The target is arsenate reductase from Bacteroidota.

Target sequence: MNKLYYLSTCDTCKKIIKIWSPLKSLFLIDLKKNPINQADLNELYSLTKSYEMLFNKRALLFREYKKKNPNPKEKDYKKLILTHYSYLKRPILIINNTLVAGNSEKSIKLGLNKIKKLF

Starting nanobody (VHH), numbered sequentially along the chain: QVQLVETGGGSVQAGDSLTLSCAASERNDSINRIGWYRQVPGKEREPVAALLIDIDVPNYADSVEGRFTISRDNAKNTMYLRMSSLKPEDTAVYYCAAKDRSKESSEYNYWGQGTQVTVSS

Modelled complex:
């Protein structure tokens, strides 16, 4: 299923969605109203094989966490993502079982290419 | 169950403006996306515009960007497509559609019956 995870309070997400211009319907998940659950995270993991690749290392809470836990492992990243929405990269686009995550210029370009191929 | 009815279609000249309306039979707070599609006989329906309601983000096909505006009046349960600078190639049957977030599908869940727009050169 083609999906878009976004955060409705995130201006960067709004900007990226405007760039992507997804005209066909997608299954849309607002992470503010529907925080990531374990089943959804298991699907994302099946596509990345890494929780770290889904993890937002720029989350403010992570700086304090890392002072006490300087070498997080995959298990730690999984746990953190499930505890607070800020730890998950956003937006996350799934097109034809291919995942694009985050707001880097590279991720934005990859997502745009996937959206254009869908049309 | 939501029913959608389009109005406002008609025949106009190239360069004219026309506003399509899409009335919903009832308020449904689970609707999180609305869209407009169009279809020329013998071709598949193509997307024209979409609005992600929760964050008020509109998206447009390249062929209509800058000429068409999608909007919504929540108080009236009505969606709009304002079309300006119309061209003969905009001639089509226009359909409105709505996505219900409570349905487990990537497809639009509700469709109108369509309204004809004809643009003469």
């Amino acid at each position: 299923m083609n999906k878009l995870y976004y955060l409705s309070t995130c201006d960067t997400c709004k900007k990226i969605i405007k760039i992507w211009s997804p005209l066909k319907s997608l299954f849309l998940i607002d992470l503010k109203k529907n925080p990531i659950n374990q089943a959804d995270l298991n699907e994302l993991y099946s596509l990345t094989k890494s929780y770290e690749m889904l993890f937002n290392k720029r989350a403010l809470l992570f700086r304090e966490y890392k002072k006490k836990n300087p070498n997080p492992k995959e298990k730690d990243y999984k746990k953190l993502i499930l505890t607070h929405y800020s730890y998950l990269k956003r937006p996350i686009l799934i097109i034809n079982n291919t995942l694009v995550a985050g707001n880097s210029e590279k991720s934005i370009k990859l997502g745009l290419n996937k959206i254009k191929k869908l049309f | 169950q939501v029913q959608l009815v389009e109005t406002g279609g008609g025949s106009v000249q190239a360069g004219d403006s026309l506003t399509l309306s899409c009335a919903a039979s009832e308020r449904n707070d689970s609707i999180n996306r609305i869209g407009w599609y169009r279809q020329v006989p013998g071709k598949e329906r193509e997307p024209v515009a979409a609005l992600l309601i929760d964050i008020d983000v509109p998206n447009y096909a390249d062929s209509v960007e800058g000429r068409f505006t999608i909007s919504r009046d929540n108080a009236k349960n009505t969606m709009y497509l304002r079309m300006s600078s119309l061209k003969p190639e905009d001639t089509a049957v226009y359909y409105c559609a709505a996505k219900d977030r409570s349905k487990e599908s990537s497809e639009y869940n509700y469709w109108g019956q369509g309204t004809q727009v004809t643009v003469s050169s």

All structures here are computed, and whether a swap strengthens, weakens or maintains binding is a prediction, not a measurement.

## Design 1: Pro58 to Phe

Swapping Pro58 in CDR2 for Phe leaves the ranking about level. The proline only grazes target Lys18, whereas Phe58 hydrogen-bonds to it through its backbone. Nanobody Ser106 also gains a backbone hydrogen bond with target Leu26, but nanobody Asn59 and Tyr60 lose theirs to target Ile17 and Ser21. Gains and losses may cancel, and the starting nanobody remains the parent sequence.

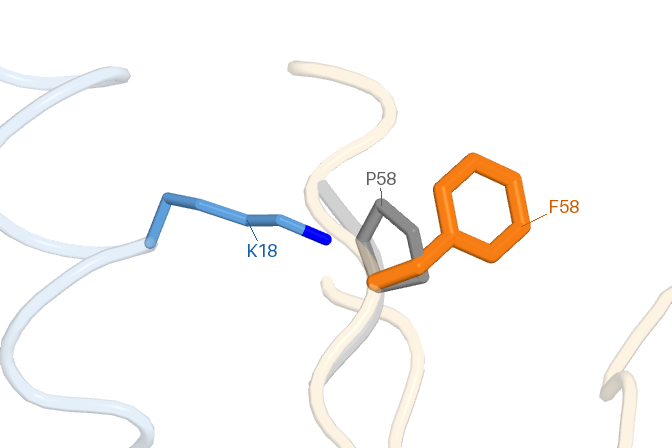
Pro58 to Phe beside target Lys18, with the old side chain gray, the new one orange and target residues blue. Dashes in these pictures mark polar contacts in a single prediction; the discussion ignores those that don't recur across predictions.

## Design 2: Ser106 to Leu

With Ser106 to Leu in CDR3, the design ranks worse. Serine lies against target Leu26 and makes a backbone hydrogen bond to target Ser25. Leucine gives up both and leans on target Phe27 instead, which suggests that the new nonpolar contact is a poor trade for a hold on this loop.

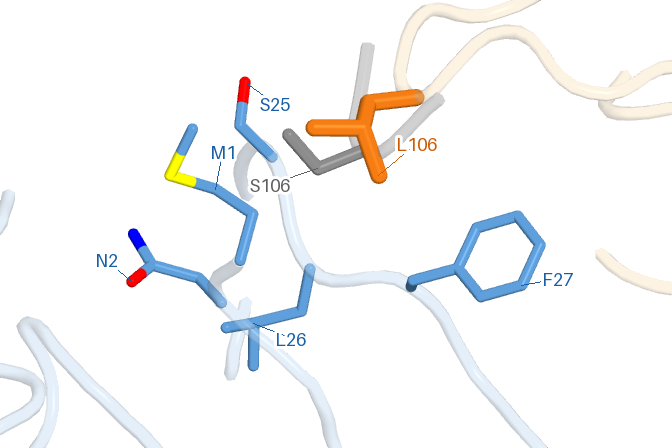
Ser106 to Leu with target Met1, Asn2, Ser25, Leu26 and Phe27.

## Design 3: Asn59 to Gly, Tyr108 to Gly

Asn59 to Gly in CDR2 and Tyr108 to Gly in CDR3 are together predicted to diminish binding greatly. Asn59 rests on target Ser21 and hydrogen-bonds to the backbone of target Ile17, while Gly59 merely brushes Ser21 and Leu23. Gly108 has nothing to replace the tyrosine's contact with target Ser25, and nanobody Ser106 slips off target Leu26. Glycine removes side chains and loosens the backbone, so either swap could be responsible.

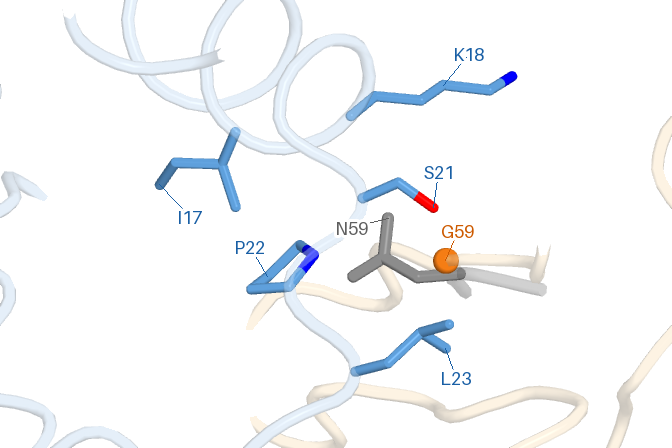
Asn59 to Gly near target Ile17, Ser21 and Leu23.

## Design 4: Leu52 to Ile, Ser106 to Asp

Pairing Leu52 to Ile in CDR2 with Ser106 to Asp in CDR3 ranks better. Residue 52 moves from target Tyr6 to Leu28, both on strands. Asp106 keeps serine's contacts with target Ser25 and Leu26, reaches Met1 and Asn2, and hydrogen-bonds to the Asn2 backbone. Nanobody Ala50 and Asp54 also settle against target Leu23 and Tyr6, respectively.

A short carboxylate is a good partner for exposed backbone NH groups, though the gain cannot be assigned to one swap. Both enter the parent sequence.

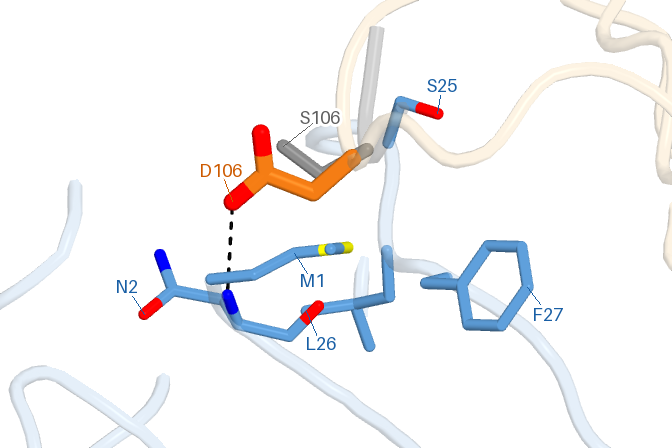
Ser106 to Asp among target Met1, Asn2, Ser25, Leu26 and Phe27.

## Design 5: Arg33 to Leu

Arg33 to Leu, in CDR1, is predicted to boost binding. Arginine hydrogen-bonds to the backbone of target Pro22 and Lys24 and touches Leu28. Leucine gives up those bonds but sits against target Ser25 and Leu28, and nanobody Lys99 now meets target Phe27. A compact nonpolar side chain probably suits the surface around Leu28 better than a long charged one that must shed water to fit. Leu33 is carried forward.

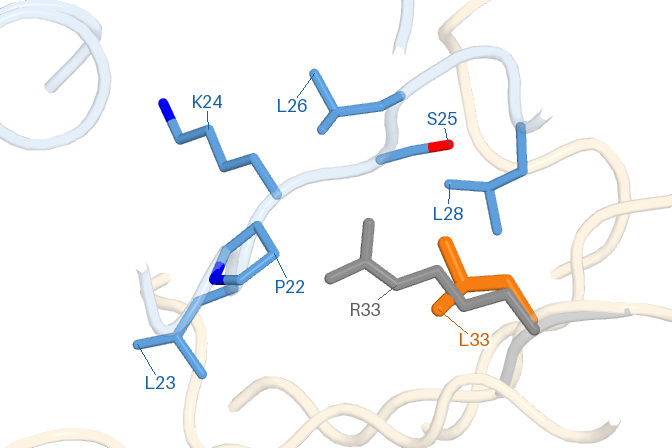
Arg33 to Leu along target Pro22 to Leu26, with Leu28.

## Design 6: Asn32 to Pro, Glu107 to Ser

The combination of Asn32 to Pro in CDR1 and Glu107 to Ser in CDR3 ranks far worse. In the parent sequence, Asn32 only skims target Leu28 and Glu107 only skims target Ser25. The variant cannot be placed reliably on the target, and such faint contacts do not explain why. Proline might distort CDR1 next to Leu33.

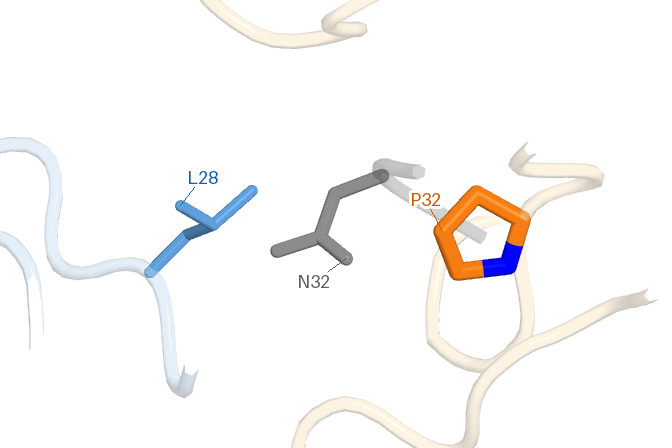
Asn32 to Pro near target Leu28, with the variant laid onto the earlier design's pose.

## Design 7: Asp106 to Pro

Replacing Asp106 with Pro is predicted to diminish binding sharply. Proline retains the backbone hydrogen bond to target Ser25 and touches Phe27, but the contacts with Met1, Asn2 and Leu26 disappear, including the bond to the Asn2 backbone. Nanobody Lys99 also leaves target Phe27. The Ser25 bond alone seems insufficient, pointing to a role for the aspartate side chain.

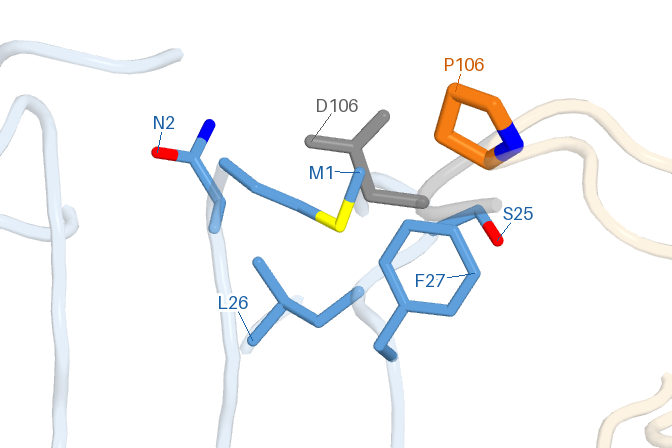
Asp106 to Pro with target Met1, Asn2, Ser25, Leu26 and Phe27.

## Design 8: Ile52 to Met, Asp54 to Thr

Two CDR2 swaps, Ile52 to Met and Asp54 to Thr, give a design that ranks worse. Methionine extends beyond target Leu28 to Leu4, Tyr6 and Ile17. Threonine keeps aspartate's hydrogen bond to target Tyr6 and removes a negative charge close to target Asp30. Both look helpful locally, and the only other loss is nanobody Lys99 against target Phe27, so the contacts offer no clear explanation.

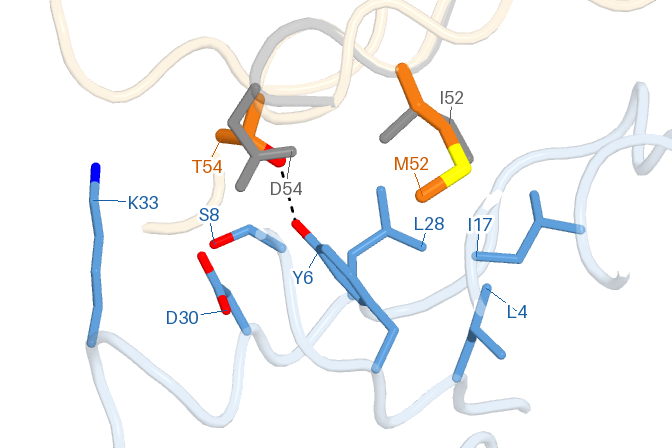
Ile52 to Met and Asp54 to Thr facing target Leu4, Tyr6, Ile17, Leu28 and Asp30.

## Design 9: Pro58 to Phe, Glu104 to Arg

Pro58 to Phe in CDR2, combined with Glu104 to Arg in CDR3, is predicted to boost binding. Glutamate hardly reaches target Met1 and Phe27. Arginine lies against both and forms a salt bridge with target Asp40, despite the like charge of target Lys3 nearby. Where Pro58 has no lasting contact, Phe58 makes a backbone hydrogen bond to target Lys18. Nanobody Val57 gains contact with target Ile17, and nanobody Asn59 bonds to the target's Pro22 backbone.

Phe58 alone was neutral in design 1, making Arg104 the likelier contributor, although the parent sequence has changed since then. Both swaps are kept.

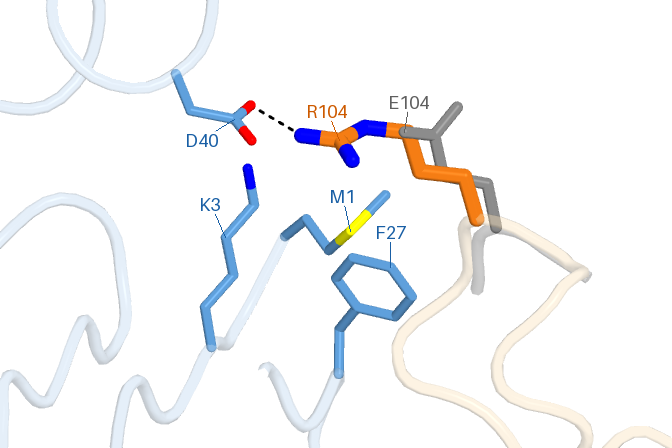
Glu104 to Arg with target Met1, Lys3, Phe27 and Asp40.

## Design 10: Ile52 to Val, Ile55 to Val

With Ile52 to Val and Ile55 to Val in CDR2, the design ranks worse. Val52 keeps only a faint touch on target Leu28 and Ile17. Val55 still meets target Tyr6 and Ser8 but loses the helix residues Lys14 and Ile17, and nanobody Asn59 loses its bond to target Pro22. Valine is a carbon smaller than isoleucine, so the pair probably leaves this surface underfilled.

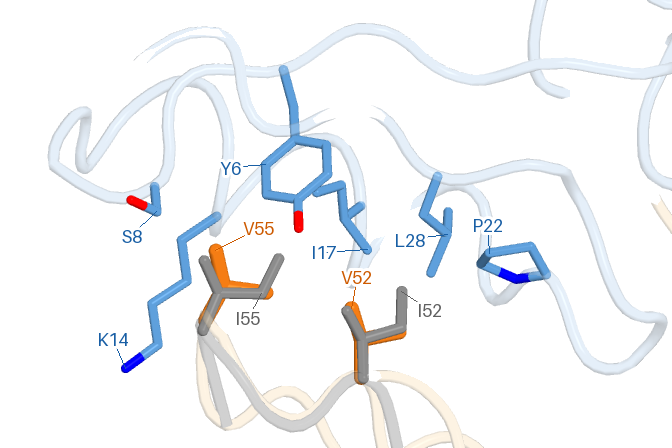
Ile55 to Val and Ile52 to Val near target Tyr6, Ser8, Lys14, Ile17 and Leu28.

## Design 11: Ala50 to Ile

Ala50 to Ile, in CDR2, ranks far worse. Isoleucine keeps alanine's contact with target Leu23 and adds Lys24, while nanobody Tyr37 gains a hydrogen bond to the Leu23 backbone. These additions do not account for the drop. One possibility is that a bulky, branched side chain crowds the target loop.

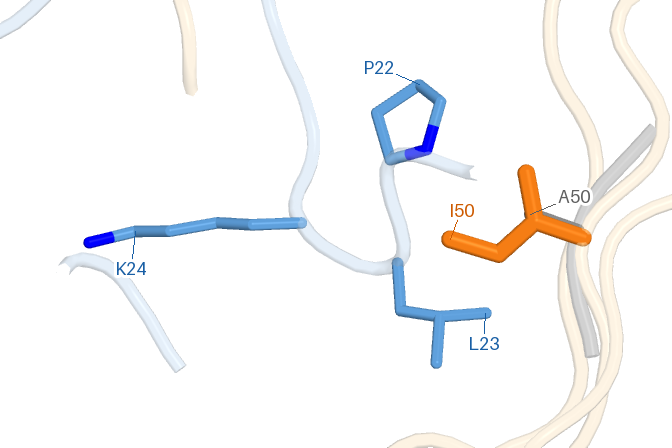
Ala50 to Ile beside target Pro22, Leu23 and Lys24.

## Design 12: Ile52 to Lys, Asp106 to Tyr

A large fall in predicted binding follows Ile52 to Lys together with Asp106 to Tyr. No dependable binding arrangement emerges, so the new contacts are unknown. Lysine puts a charge where isoleucine meets the nonpolar target Leu28, and tyrosine replaces the small carboxylate at target Asn2 with a large ring. Either could be disruptive.

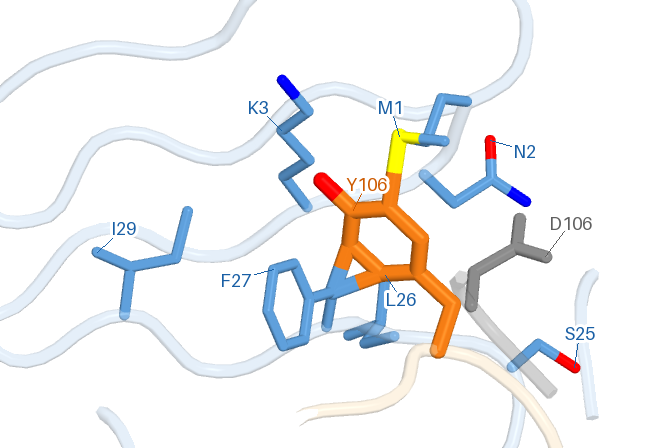
Asp106 to Tyr near target Met1, Asn2, Ser25, Leu26 and Phe27.

## Design 13: Ala50 to Pro

Changing Ala50 to Pro is predicted to diminish binding substantially. The contact with target Leu23 survives, but nanobody Asn59 loses its hydrogen bond to the target's Pro22 backbone. Proline lacks a backbone NH and may disturb the base of CDR2. Taken with Ile50, this suggests little tolerance for added bulk or altered backbone shape here.

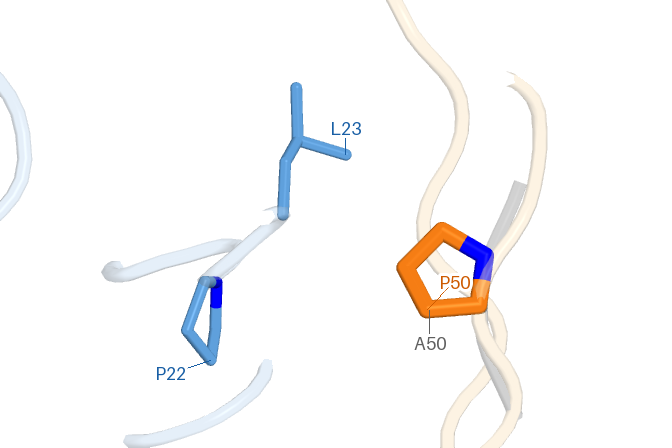
Ala50 to Pro beside target Pro22 and Leu23.

## Design 14: Ile52 to Leu, Lys99 to Tyr

Ile52 to Leu plus Lys99 to Tyr in CDR3 ranks far worse. The original side chains rest against target Leu28 and Phe27, respectively, and the variant's position on the target is uncertain. The starting nanobody accommodates Leu52, which casts suspicion on the rigid ring of Tyr99, but this design does not separate the two.

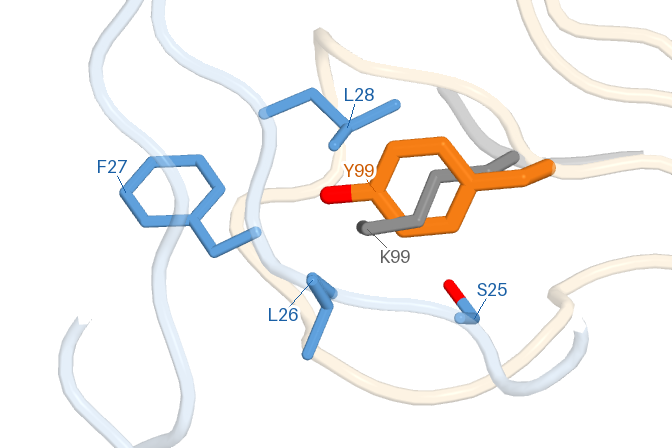
Lys99 to Tyr near target Ser25, Leu26, Phe27 and Leu28.

## Design 15: Asn59 to Val, Ser105 to Arg

Together, Asn59 to Val in CDR2 and Ser105 to Arg in CDR3 are predicted to diminish binding markedly. The modelled complex is too uncertain to read. Valine's side chain cannot supply the hydrogen bonds that Asn59 makes to target Ser21 and the Pro22 backbone. Ser105 only grazes target Met1 and Phe27, but arginine adds bulk and charge next to nanobody Arg104, so it may share the blame.

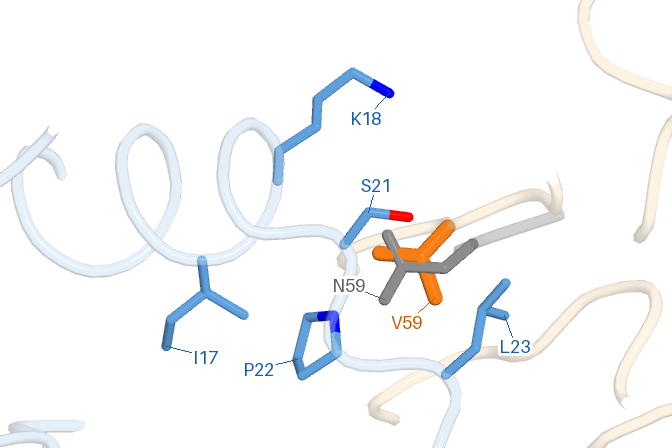
Asn59 to Val near target Ile17, Ser21, Pro22 and Leu23.

## Design 16: Asp54 to Glu, Asp106 to Tyr

The design carrying Asp54 to Glu and Asp106 to Tyr ranks far worse. Again, no trustworthy placement is found. Asp54 forms a salt bridge with target Lys33 while lying close to target Asp30, and a longer acid could upset that balance. Tyr106 is shared with design 12, making it a suspect, though it is not tested alone.

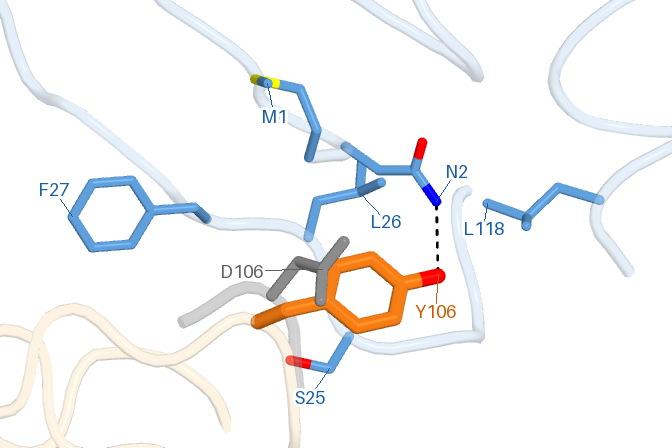
Asp106 to Tyr with target Met1, Asn2, Ser25, Leu26, Phe27 and Leu118.

## Design 17: Asp106 to Leu

On its own, Asp106 to Leu is predicted to diminish binding steeply. The nanobody no longer takes up a well-defined position on the target. Leucine resembles aspartate in shape, but its side chain cannot hydrogen-bond to the target's Asn2 backbone. As in design 2, polarity appears to matter here.

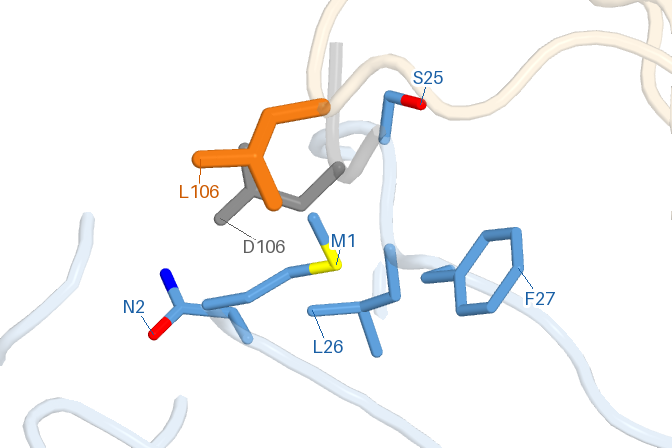
Asp106 to Leu near target Met1, Asn2, Ser25, Leu26 and Phe27.

## Design 18: Asp106 to Phe

Asp106 to Phe ranks far worse than the parent sequence. Phenylalanine touches target Met1, Asn2 and Ser25 and keeps the backbone hydrogen bond to Ser25, but loses Leu26 and the bond to Asn2. Nanobody Lys99 parts from target Phe27, and nanobody Arg104 moves away from target Met1 and Lys3. The ring seems to displace neighbouring CDR3 residues as well as removing a polar anchor.

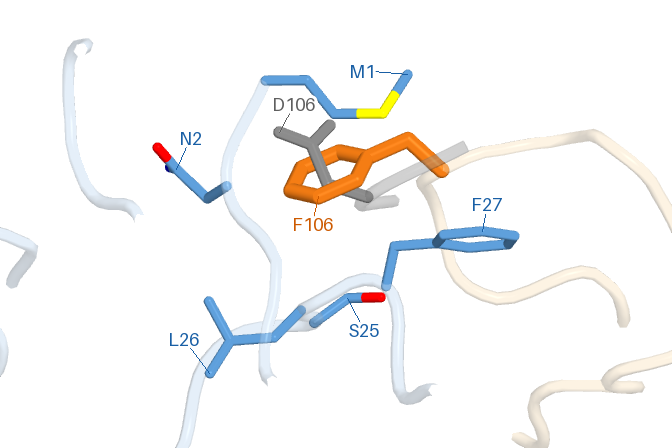
Asp106 to Phe among target Met1, Asn2, Ser25, Leu26 and Phe27.

## What the predictions favor

Design 9 is the best overall. It carries Arg33 to Leu, Leu52 to Ile, Pro58 to Phe, Glu104 to Arg and Ser106 to Asp, ranks far better than the start, and has a confidently predicted interface.

Final sequence: QVQLVETGGGSVQAGDSLTLSCAASERNDSINLIGWYRQVPGKEREPVAALIIDIDVFNYADSVEGRFTISRDNAKNTMYLRMSSLKPEDTAVYYCAAKDRSKRSDEYNYWGQGTQVTVSS

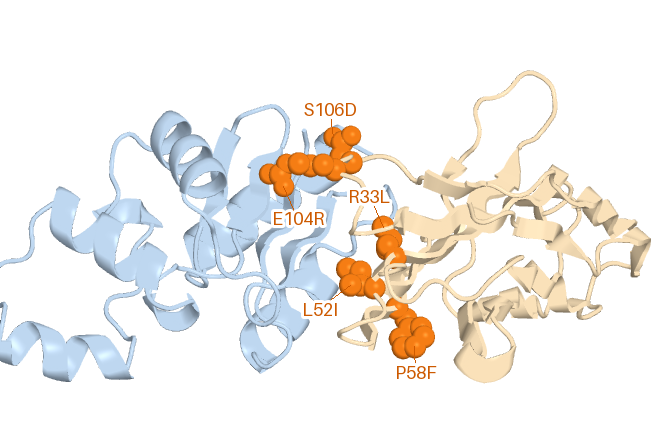
The final complex, with the target pale blue, the nanobody pale orange and side chains that differ from the start as orange spheres.

In CDR3, the predictions favor a small polar residue at 106, with Asp best placed to bond to the target's Asn2 backbone while holding Ser25 and Leu26. Beside it, they favor a long positive side chain at 104 that covers target Met1 and Phe27 and reaches Asp40. Nanobody Lys99 against target Phe27 and Tyr108 against target Ser25 complete this side.

Target Leu28 appears to prefer medium-sized nonpolar partners, supplied by nanobody Leu33 and Ile52, while nanobody Ile55 spans target Tyr6 and the helix bearing Ile17. The target loop from Ser21 to Leu23 suits a hydrogen-bonding Asn at nanobody position 59 and a small Ala at 50. Support for positions 52, 55, 59, 99, 104 and 108 comes only from paired swaps, and Phe58 shows no benefit alone.

The predictions argue against nonpolar or aromatic residues at 106, proline at 50 or 106, added bulk at 50, and shortening both CDR2 isoleucines. Extra contacts alone do not make a design rank better against this target.